The binder covers a mixed surface on its target, a DUF7112 family protein from an unclassified Halobaculum. Arginine-bearing strands lie beside a short helix and an aspartate-rich loop, and a helix near the end of the chain offers a stretch of nonpolar side chains. All structures and binding effects described here are predicted by computation, not measured in experiments.

Target sequence: MADRIASDAPAVASHRTHLVRSGGTRLPALAVPDAAALAAGDRIRLVLDGDVCHARVEGGADGPVIRGAYDTGGDLAVIDGRDDSVAPADVPNRLVEWCRAADRERGDAVELDELDPGFHYGLRAPGERAVYDILDRPDTGLRDIARDLDG

Starting binder, a helical miniprotein of 90 residues: MSKEEEVKEIYRRLRKVKEKLKKFDSKLVPQLEDATVYNLGMFLDKGNDSYLEDAKLYIKVLEKLEREYREKEKEGGVKELKEELDKRLR

The predicted pose of the binder on its target:
């Protein structure tokens, strides 16, 4: 049975962090705390208001940041310039939208819930309780299935 | 045939196969799609060729599933195909 986990469950490590400005832009970005076990180049699922988004950790002047969250991994590829079939301006940045919805700004505190280190995280306002679906990593079992189907 | 060109080609193949599979209700399909993108991104960011090899496997399988799905649409058996594929996730 697929199950859910709450942000206040003992297994969830919550990391206090804050919003920053993205390099030379005025768009909000998420500062990635050292304790979150993330490094530049890491790709994760980031949950915003119950929606599972895709994000990439980037290097920044003051440590790792996440500058955007997108509906699919394919949308992230468009933003990264790897898929030129869609203009980047047509791909919504759900992190920016999440910040605008509640007037969240640079310096505002947020909580980063570590659901599966290196893979699955949630973002929420301090004091909010969130409930997340448990996600399986797309890995070792999937490779074996794929090899059998390739057969 | 640079590695980067291979990656872009896999993204293009993925986009096409996703459109053709969008009505197929197997839970395995989105997992293979997500795994393809994940491994391409990790290859580009971390450089380990095993990521590219895995992405190549996943897109090849997705394309096989698309052909199989199209066949079952014509002949019947889509539900049985879905159930067989989803069983593998357990």
């Amino acid at each position: 049975m697929a199950d859910r986990i709450a942000s206040d469950a003992p297994a969830v490590a919550s990391h206090r962090t804050h919003l920053v400005r993205s390099g030379g832009t005025r768009l909000p970005a998420l500062a990635v705390p050292d304790a979150a076990a993330l490094a530049a180049g890491d790709r994760i699922r980031l949950v915003l208001d119950g929606d599972v988004c895709h994000a990439r950790v980037e290097g920044g002047a003051d440590g790792p940041v996440i500058r955007g969250a997108y509906d699919t991994g394919g949308d992230l590829a468009v933003i990264d310039g790897r898929d030129d079939s869609v203009a980047p301006a047509d791909v919504p940045n759900r992190l920016v939208e999440w910040c605008r919805a509640a007037d969240r700004e640079r310096g505002d505190a947020v909580e980063l819930d570590e659901l599966d280190p290196g893979f699955h995280y949630g973002l929420r306002a301090p004091g909010e309780r969130a409930v997340y679906d448990i996600l399986d990593r797309p890995d070792t079992g999937l490779r074996d299935i794929a090899r059998d189907l390739d057969g | 045939m640079s590695k980067e060109e291979e990656v872009k080609e896999i993204y293009r193949r993925l986009r096409k196969v996703k459109e053709k599979l969008k009505k197929f209700d197997s839970k395995l399909v989105p997992q293979l799609e997500d795994a393809t993108v994940y491994n391409l991104g990790m290859f580009l960011d971390k450089g380990n060729d095993s990521y590219l090899e895995d992405a190549k496997l996943y897109i090849k399988v997705l394309e096989k599933l698309e052909r199989e799905y199209r066949e079952k649409e014509k002949e019947g058996g889509v539900k049985e195909l879905k159930e067989e594929l989803d069983k593998r996730l357990r």

At the start, binder helix 1 lies against the target's Ala77 and the loop from Arg82 to Ser85. Helix 2 reaches from the target's terminal helix to its strands, while helices 3 and 4 cover target residues from Leu142 to Asp150. Each design makes replacements in the binder and is compared with the best design so far, on which it is built.

## Design 1: positions 11 and 41

The replacements are Tyr11 to Phe in helix 1 and Gly41 to His in helix 2. Tyr11 rests against target Ala77 and Arg82, and the Gly41 backbone hydrogen-bonds to target Arg43.

The result is a far better predicted binder, and both replacements are kept. Phe11 adds contact with target Asp83, while His41 meets target Arg43 and Ala77 and hydrogen-bonds to Arg82. Histidine plausibly fills space that glycine leaves empty, although either replacement could drive the gain.

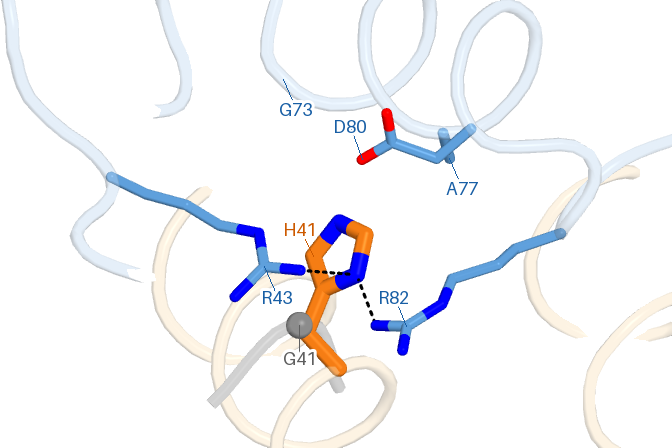
Gly41 to His, with the old residue in gray, the new side chain in orange, and target residues including Arg43, Ala77 and Arg82 in blue. Each close-up shows one of several predicted models, with close polar atoms joined by dashes; only those that persist from model to model count as bonds in the text.

## Design 2: positions 15 and 35

Arg15 to Asp alters a helix 1 residue that forms a salt bridge with target Asp83 and contacts Ser85 and Val86. Ala35 to Ser, in helix 2, alters one that grazes target Leu142.

This is a far poorer predicted binder, with no reliable placement on the target. A likely cause is that a negative charge now faces the acidic loop.

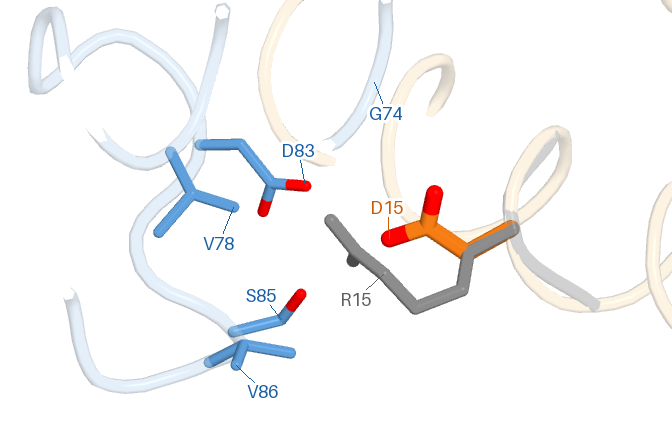
Arg15 to Asp, laid onto the earlier design's pose near target Asp83, Ser85 and Val86.

## Design 3: positions 7 and 28

Val7 to Glu in helix 1 comes with Leu28 to Ile in helix 2. Val7 just reaches target Arg82, and Leu28 sits against target Ile145.

Together they make a much poorer predicted binder. Glu7 finds no lasting partner, and Ile28 only brushes the target's terminal helix. Isoleucine branches closer to the backbone than leucine, which may spoil the fit despite their similar chemistry.

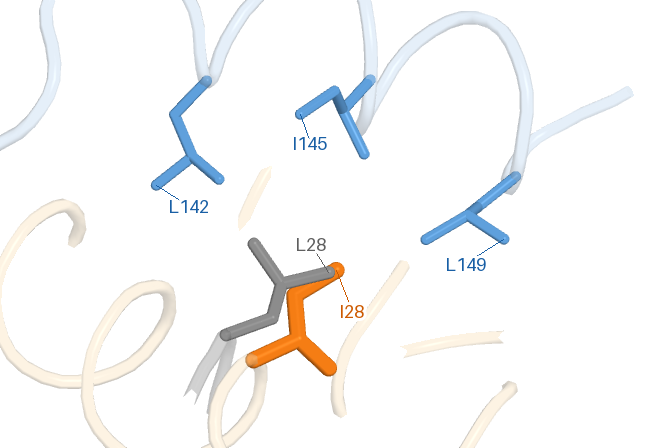
Leu28 to Ile beside target Leu142, Ile145 and Leu149.

## Design 4: positions 11 and 15

This design pairs Phe11 to Tyr with Arg15 to Glu. Phe11 touches target Ala77, Arg82 and Asp83, the last also being the salt-bridge partner of binder Arg15.

It is a far poorer predicted binder, and its position on the target is uncertain. As in design 2, charge reversal beside the acidic loop is a reasonable suspect, though the tyrosine may contribute.

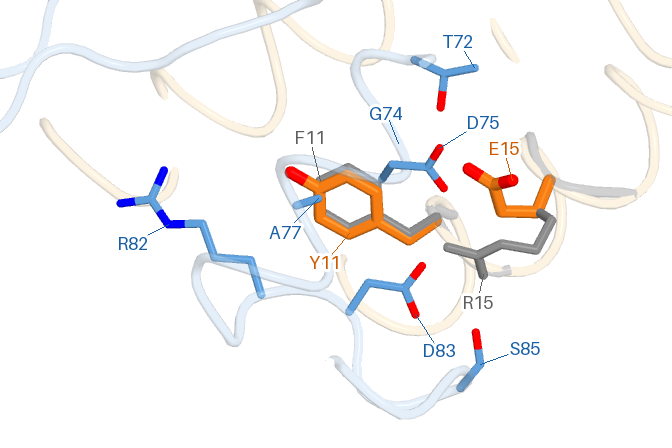
Arg15 to Glu and Phe11 to Tyr, overlaid on the earlier design's pose near target Ala77, Arg82 and Asp83.

## Design 5: positions 18 and 31

Lys18 to Arg changes a helix 1 contact with target Thr72. Gln31 to Arg changes a helix 2 residue that touches target Pro138 and Leu142 and hydrogen-bonds to the Asp139 backbone.

The pair gives a better predicted binder and is carried forward. Arg18 still touches target Thr72, while Arg31 forms a salt bridge with target Asp136 and a hydrogen bond to the Thr140 backbone. Arginine's reach and charge appear to suit this second acidic loop, though neither replacement is tested alone.

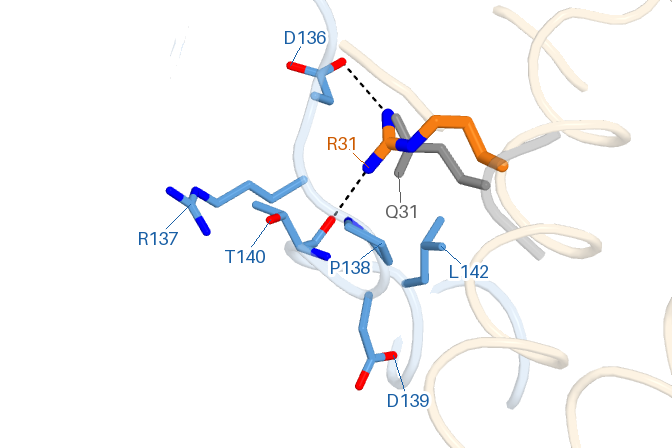
Gln31 to Arg with target Asp136, Thr140 and Leu142.

## Design 6: positions 15 and 57

Here Arg15 to Gln accompanies Leu57 to Trp in helix 3. Arg15 now pairs with target Asp75 and Asp83, and Leu57 lies on target Ala146, Arg147 and Asp150.

A far poorer predicted binder results. Gln15 hydrogen-bonds to target Asp83 but cannot form salt bridges. Trp57 stays on the terminal helix, yet neighboring binder Tyr58 loses target Arg143. Lost charge and added bulk may both matter.

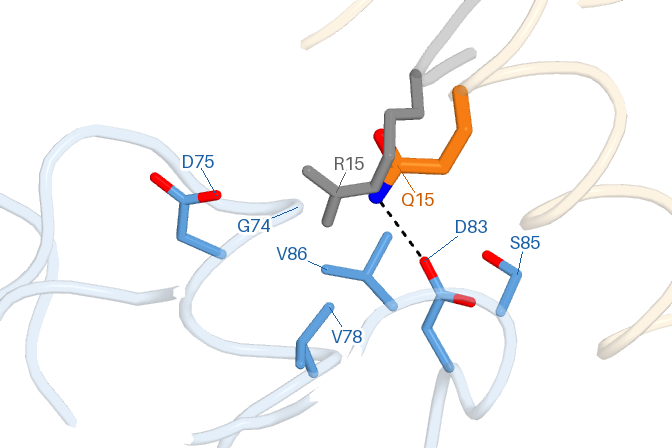
Arg15 to Gln among target Asp75, Asp83 and Val86.

## Design 7: positions 11 and 31

Phe11 to Tyr adds a hydroxyl to the ring facing target Ala77, Arg82 and Asp83. Arg31 to Ile replaces the partner of target Asp136, Thr140 and Leu142.

The design is a much poorer predicted binder. Tyr11 keeps the same neighbors, whereas Ile31 retains only target Leu142. Lost polar contacts may explain this, but the hydroxyl could also disturb nearby packing, since binder His41 leaves target Ala77.

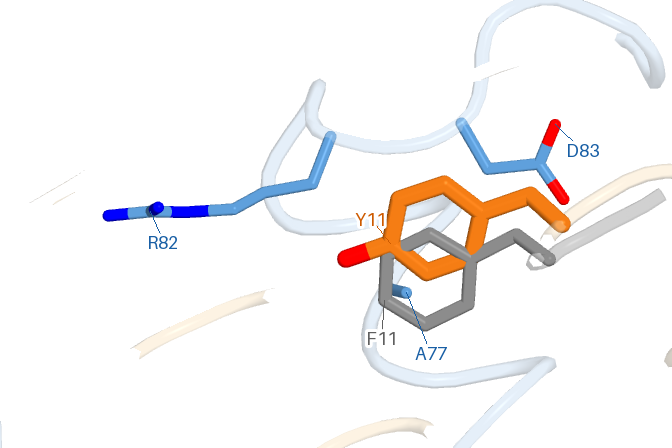
Phe11 to Tyr against target Ala77, Arg82 and Asp83.

## Design 8: positions 12 and 44

The replacements are Arg12 to Glu in helix 1 and Leu44 to Met in helix 2. Arg12 forms a salt bridge with target Asp84, and Leu44 leans on target Arg82.

This makes a poorer predicted binder. Met44 preserves its contact while Glu12 has no stable one, which suggests that the acidic loop prefers a positive partner here too.

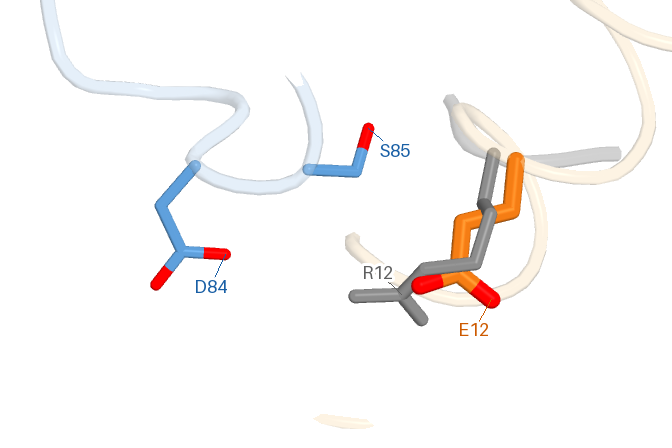
Arg12 to Glu near target Asp84 and Ser85.

## Design 9: positions 8, 31 and 35

Lys8 to Tyr in helix 1 joins Arg31 to Lys and Ala35 to Ser. Lys8 and Arg31 pair with target Asp84 and Asp136, respectively, and Ala35 skims the loop around target Pro138.

The combination is a far poorer predicted binder. It shifts on the target: Tyr8 grazes target Pro10, Lys31 pairs with target Asp139, Ser35 meets target Pro138, and Phe11 leaves its patch. Losing the original salt bridges may allow this movement.

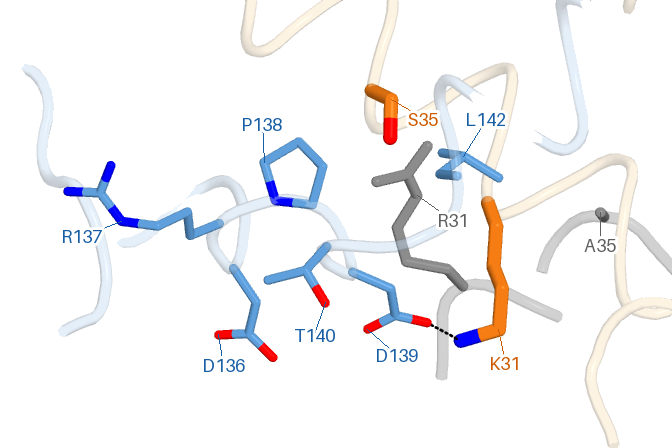
Arg31 to Lys and Ala35 to Ser with target Asp136, Pro138 and Asp139.

## Design 10: positions 32 and 57

Leu32 to Tyr changes a helix 2 residue in light contact with target Leu142 and Ala146. Leu57 to Glu changes the residue covering target Ala146, Arg147 and Asp150.

The outcome is a much poorer predicted binder. Tyr32 gains packing and hydrogen bonds to the target backbone, but Glu57 nearly loses contact, perhaps repelled by target Asp150. New contacts at one position do not guarantee an overall gain.

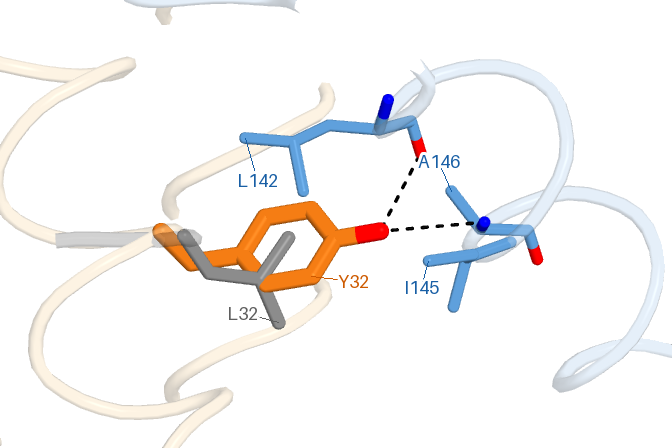
Leu32 to Tyr beside target Leu142, Ile145 and Ala146.

## Design 11: positions 31, 38 and 39

Helix 2 receives Arg31 to Gln, Tyr38 to Trp and Asn39 to Asp. Arg31 engages target Asp136, Thr140 and Leu142, Tyr38 rests on target Pro138 and Asp139, and Asn39 just reaches that aspartate.

These yield a poorer predicted binder. Gln31 keeps only target Leu142, and neither Trp38 nor Asp39 holds a contact. Making this face more negative probably suits the acidic loop opposite it less well.

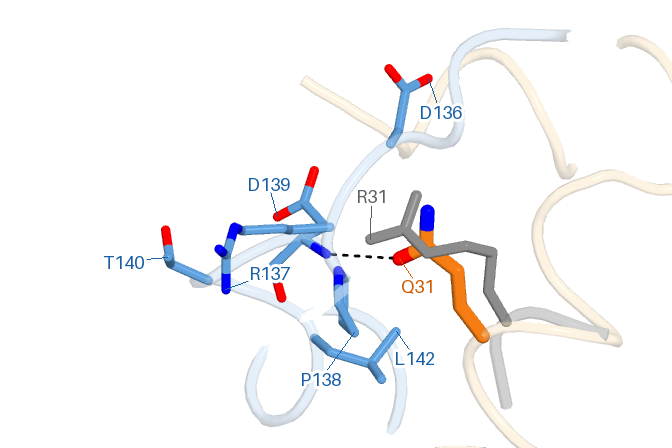
Arg31 to Gln near target Asp136, Thr140 and Leu142.

## Design 12: positions 38, 42 and 88

Tyr38 to Trp and Met42 to Glu in helix 2 come with Arg88 to Tyr in helix 4. Tyr38 touches target Pro138 and Asp139, Met42 has no regular partner, and Arg88 lies on target Ile145 and Leu149.

This is a better predicted binder and becomes the best design so far. Trp38 touches target Pro138, and Glu42 forms a salt bridge with target Arg43. Tyr88 keeps the nonpolar contacts and hydrogen-bonds to target Asp148. The new polar links plausibly help, but the credit cannot be divided.

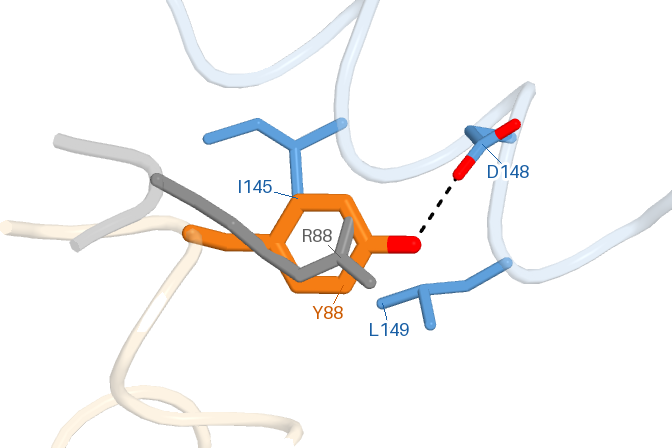
Arg88 to Tyr against target Ile145, Asp148 and Leu149.

## Design 13: positions 57, 61 and 64

Helix 3 takes Leu57 to Met, Val61 to Ala and Lys64 to Asn. Leu57 and Val61 both touch target Ala146 and Asp150. Val61 also meets target Leu149, whose backbone accepts a hydrogen bond from binder Lys64.

The result is a far poorer predicted binder. Asn64 keeps the hydrogen bond, but neither Met57 nor Ala61 reaches target Asp150, suggesting a looser fit between the helices.

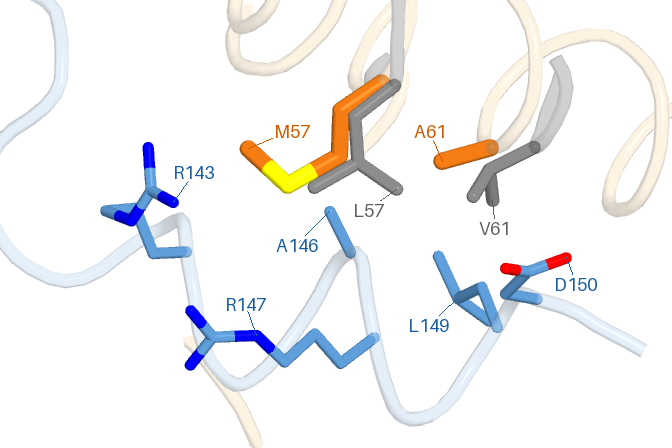
Leu57 to Met and Val61 to Ala with target Ala146, Leu149 and Asp150.

## Design 14: positions 12 and 57

Arg12 to Ile replaces a salt-bridge partner of target Asp84, and Leu57 to Lys replaces a side chain resting on target Ala146 and Asp150.

Together they give a much poorer predicted binder. Neither new residue stays in contact with the target. A nonpolar group by the acidic loop and a charge at a packing site both seem mismatched.

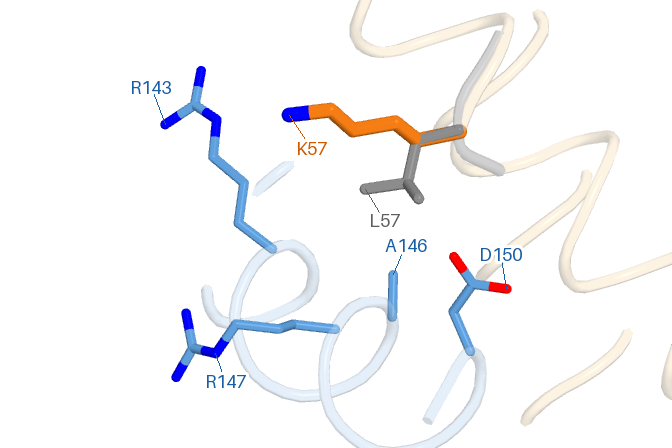
Leu57 to Lys near target Arg143, Ala146, Arg147 and Asp150.

## Design 15: positions 12, 44 and 57

This design combines Arg12 to His, Leu44 to Thr and Leu57 to Asn. The old residues contact target Asp84, target Arg82, and target Ala146 and Asp150, respectively.

It is a far poorer predicted binder. His12 touches target Ser85 without a salt bridge, Thr44 still meets target Arg82, and Asn57 disengages. The losses at positions 12 and 57 resemble those in design 14 and may be responsible.

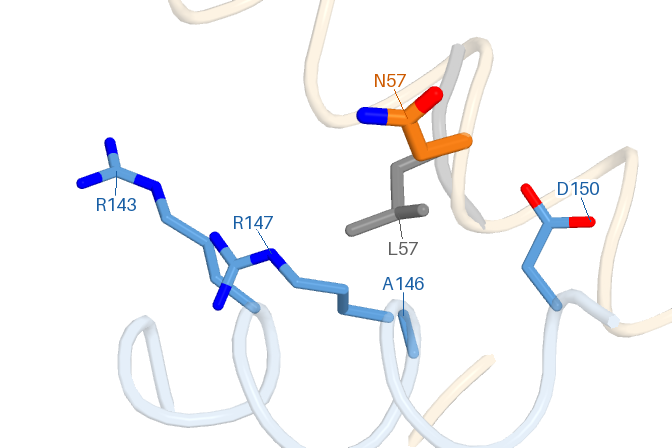
Leu57 to Asn with target Ala146, Arg147 and Asp150.

## Design 16: positions 11, 42 and 44

The replacements are Phe11 to Met, Glu42 to Asp and Leu44 to Gln. Phe11 covers target Ala77, Arg82 and Asp83, Glu42 pairs with target Arg43, and Leu44 touches target Arg82.

A much poorer predicted binder emerges, although Gln44 adds a hydrogen bond to target Arg82. Met11 makes only glancing contact, and Asp42 loses the salt bridge. The ring's broad face and glutamate's extra length may both be useful.

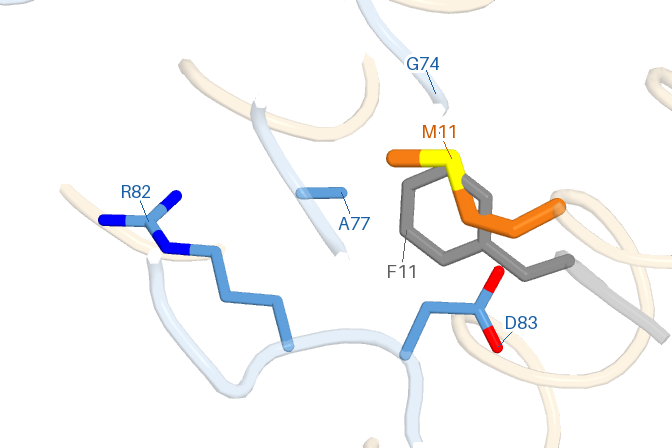
Phe11 to Met beside target Ala77, Arg82 and Asp83.

## Design 17: positions 35 and 41

Ala35 to Gln is paired with His41 to Asp. Ala35 skims target Pro138, Asp139 and Leu142. His41 nestles against target Arg43, Leu76 and Ala77 and hydrogen-bonds to Arg82 and the Gly73 backbone.

This is a poorer predicted binder. Gln35 gains hydrogen bonds to the target backbone, and Asp41 forms salt bridges with target Arg43 and Arg82 but leaves the short helix. Histidine's fit may be worth more than those charge pairs.

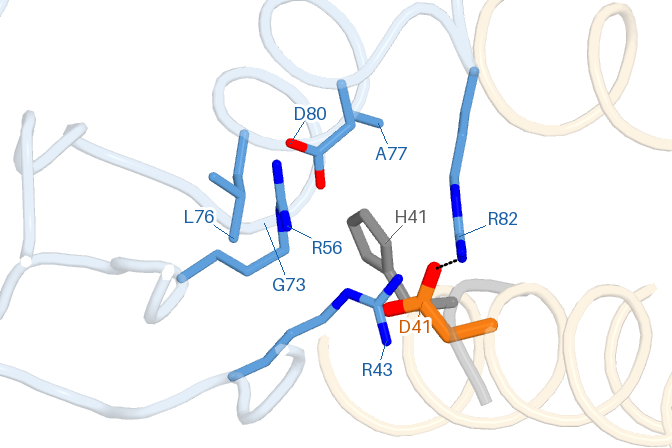
His41 to Asp among target Arg43, Leu76, Ala77 and Arg82.

## The final design and what the target favors

Design 12 is the best overall, a far better predicted binder than the start, with a confidently modelled interface. It carries Tyr11 to Phe, Lys18 to Arg, Gln31 to Arg, Tyr38 to Trp, Gly41 to His, Met42 to Glu and Arg88 to Tyr.

Final sequence: MSKEEEVKEIFRRLRKVREKLKKFDSKLVPRLEDATVWNLHEFLDKGNDSYLEDAKLYIKVLEKLEREYREKEKEGGVKELKEELDKYLR

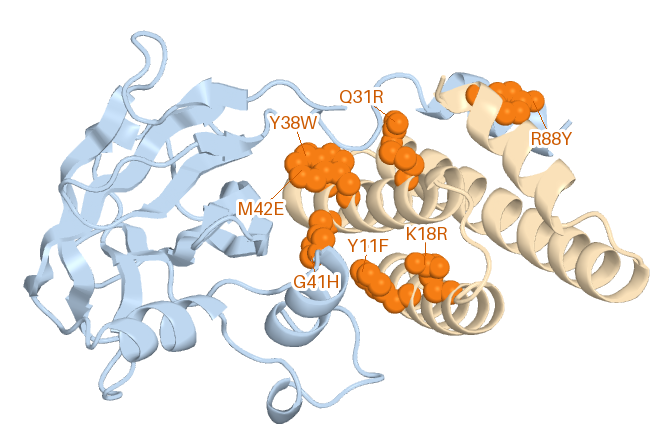
The whole final complex, with the target in pale blue, the binder in pale orange, and side chains that differ from the start as orange spheres.

Because replacements always come in groups, preferences at single positions are inferences. The predictions favor positive binder residues facing the target's acidic loops: Lys8, Arg12 and Arg15 near target Asp83 and Asp84, and Arg31 near target Thr140, although its salt bridge to target Asp136 is absent from the final model. They favor the binder rings Phe11 and His41 around target Ala77 and Arg82, and the acidic Glu42 and Asp45 opposite the target's strand arginines. Along the target's terminal helix, they favor close packing by binder Leu28, Leu57, Tyr58, Val61 and Tyr88.

The predictions argue against removing or reversing the positive charges on helix 1, giving up the rings at binder positions 11 and 41, and reshaping the residues that cover the terminal helix. This applies especially to binder Leu57, where every design with a replacement is a far poorer predicted binder.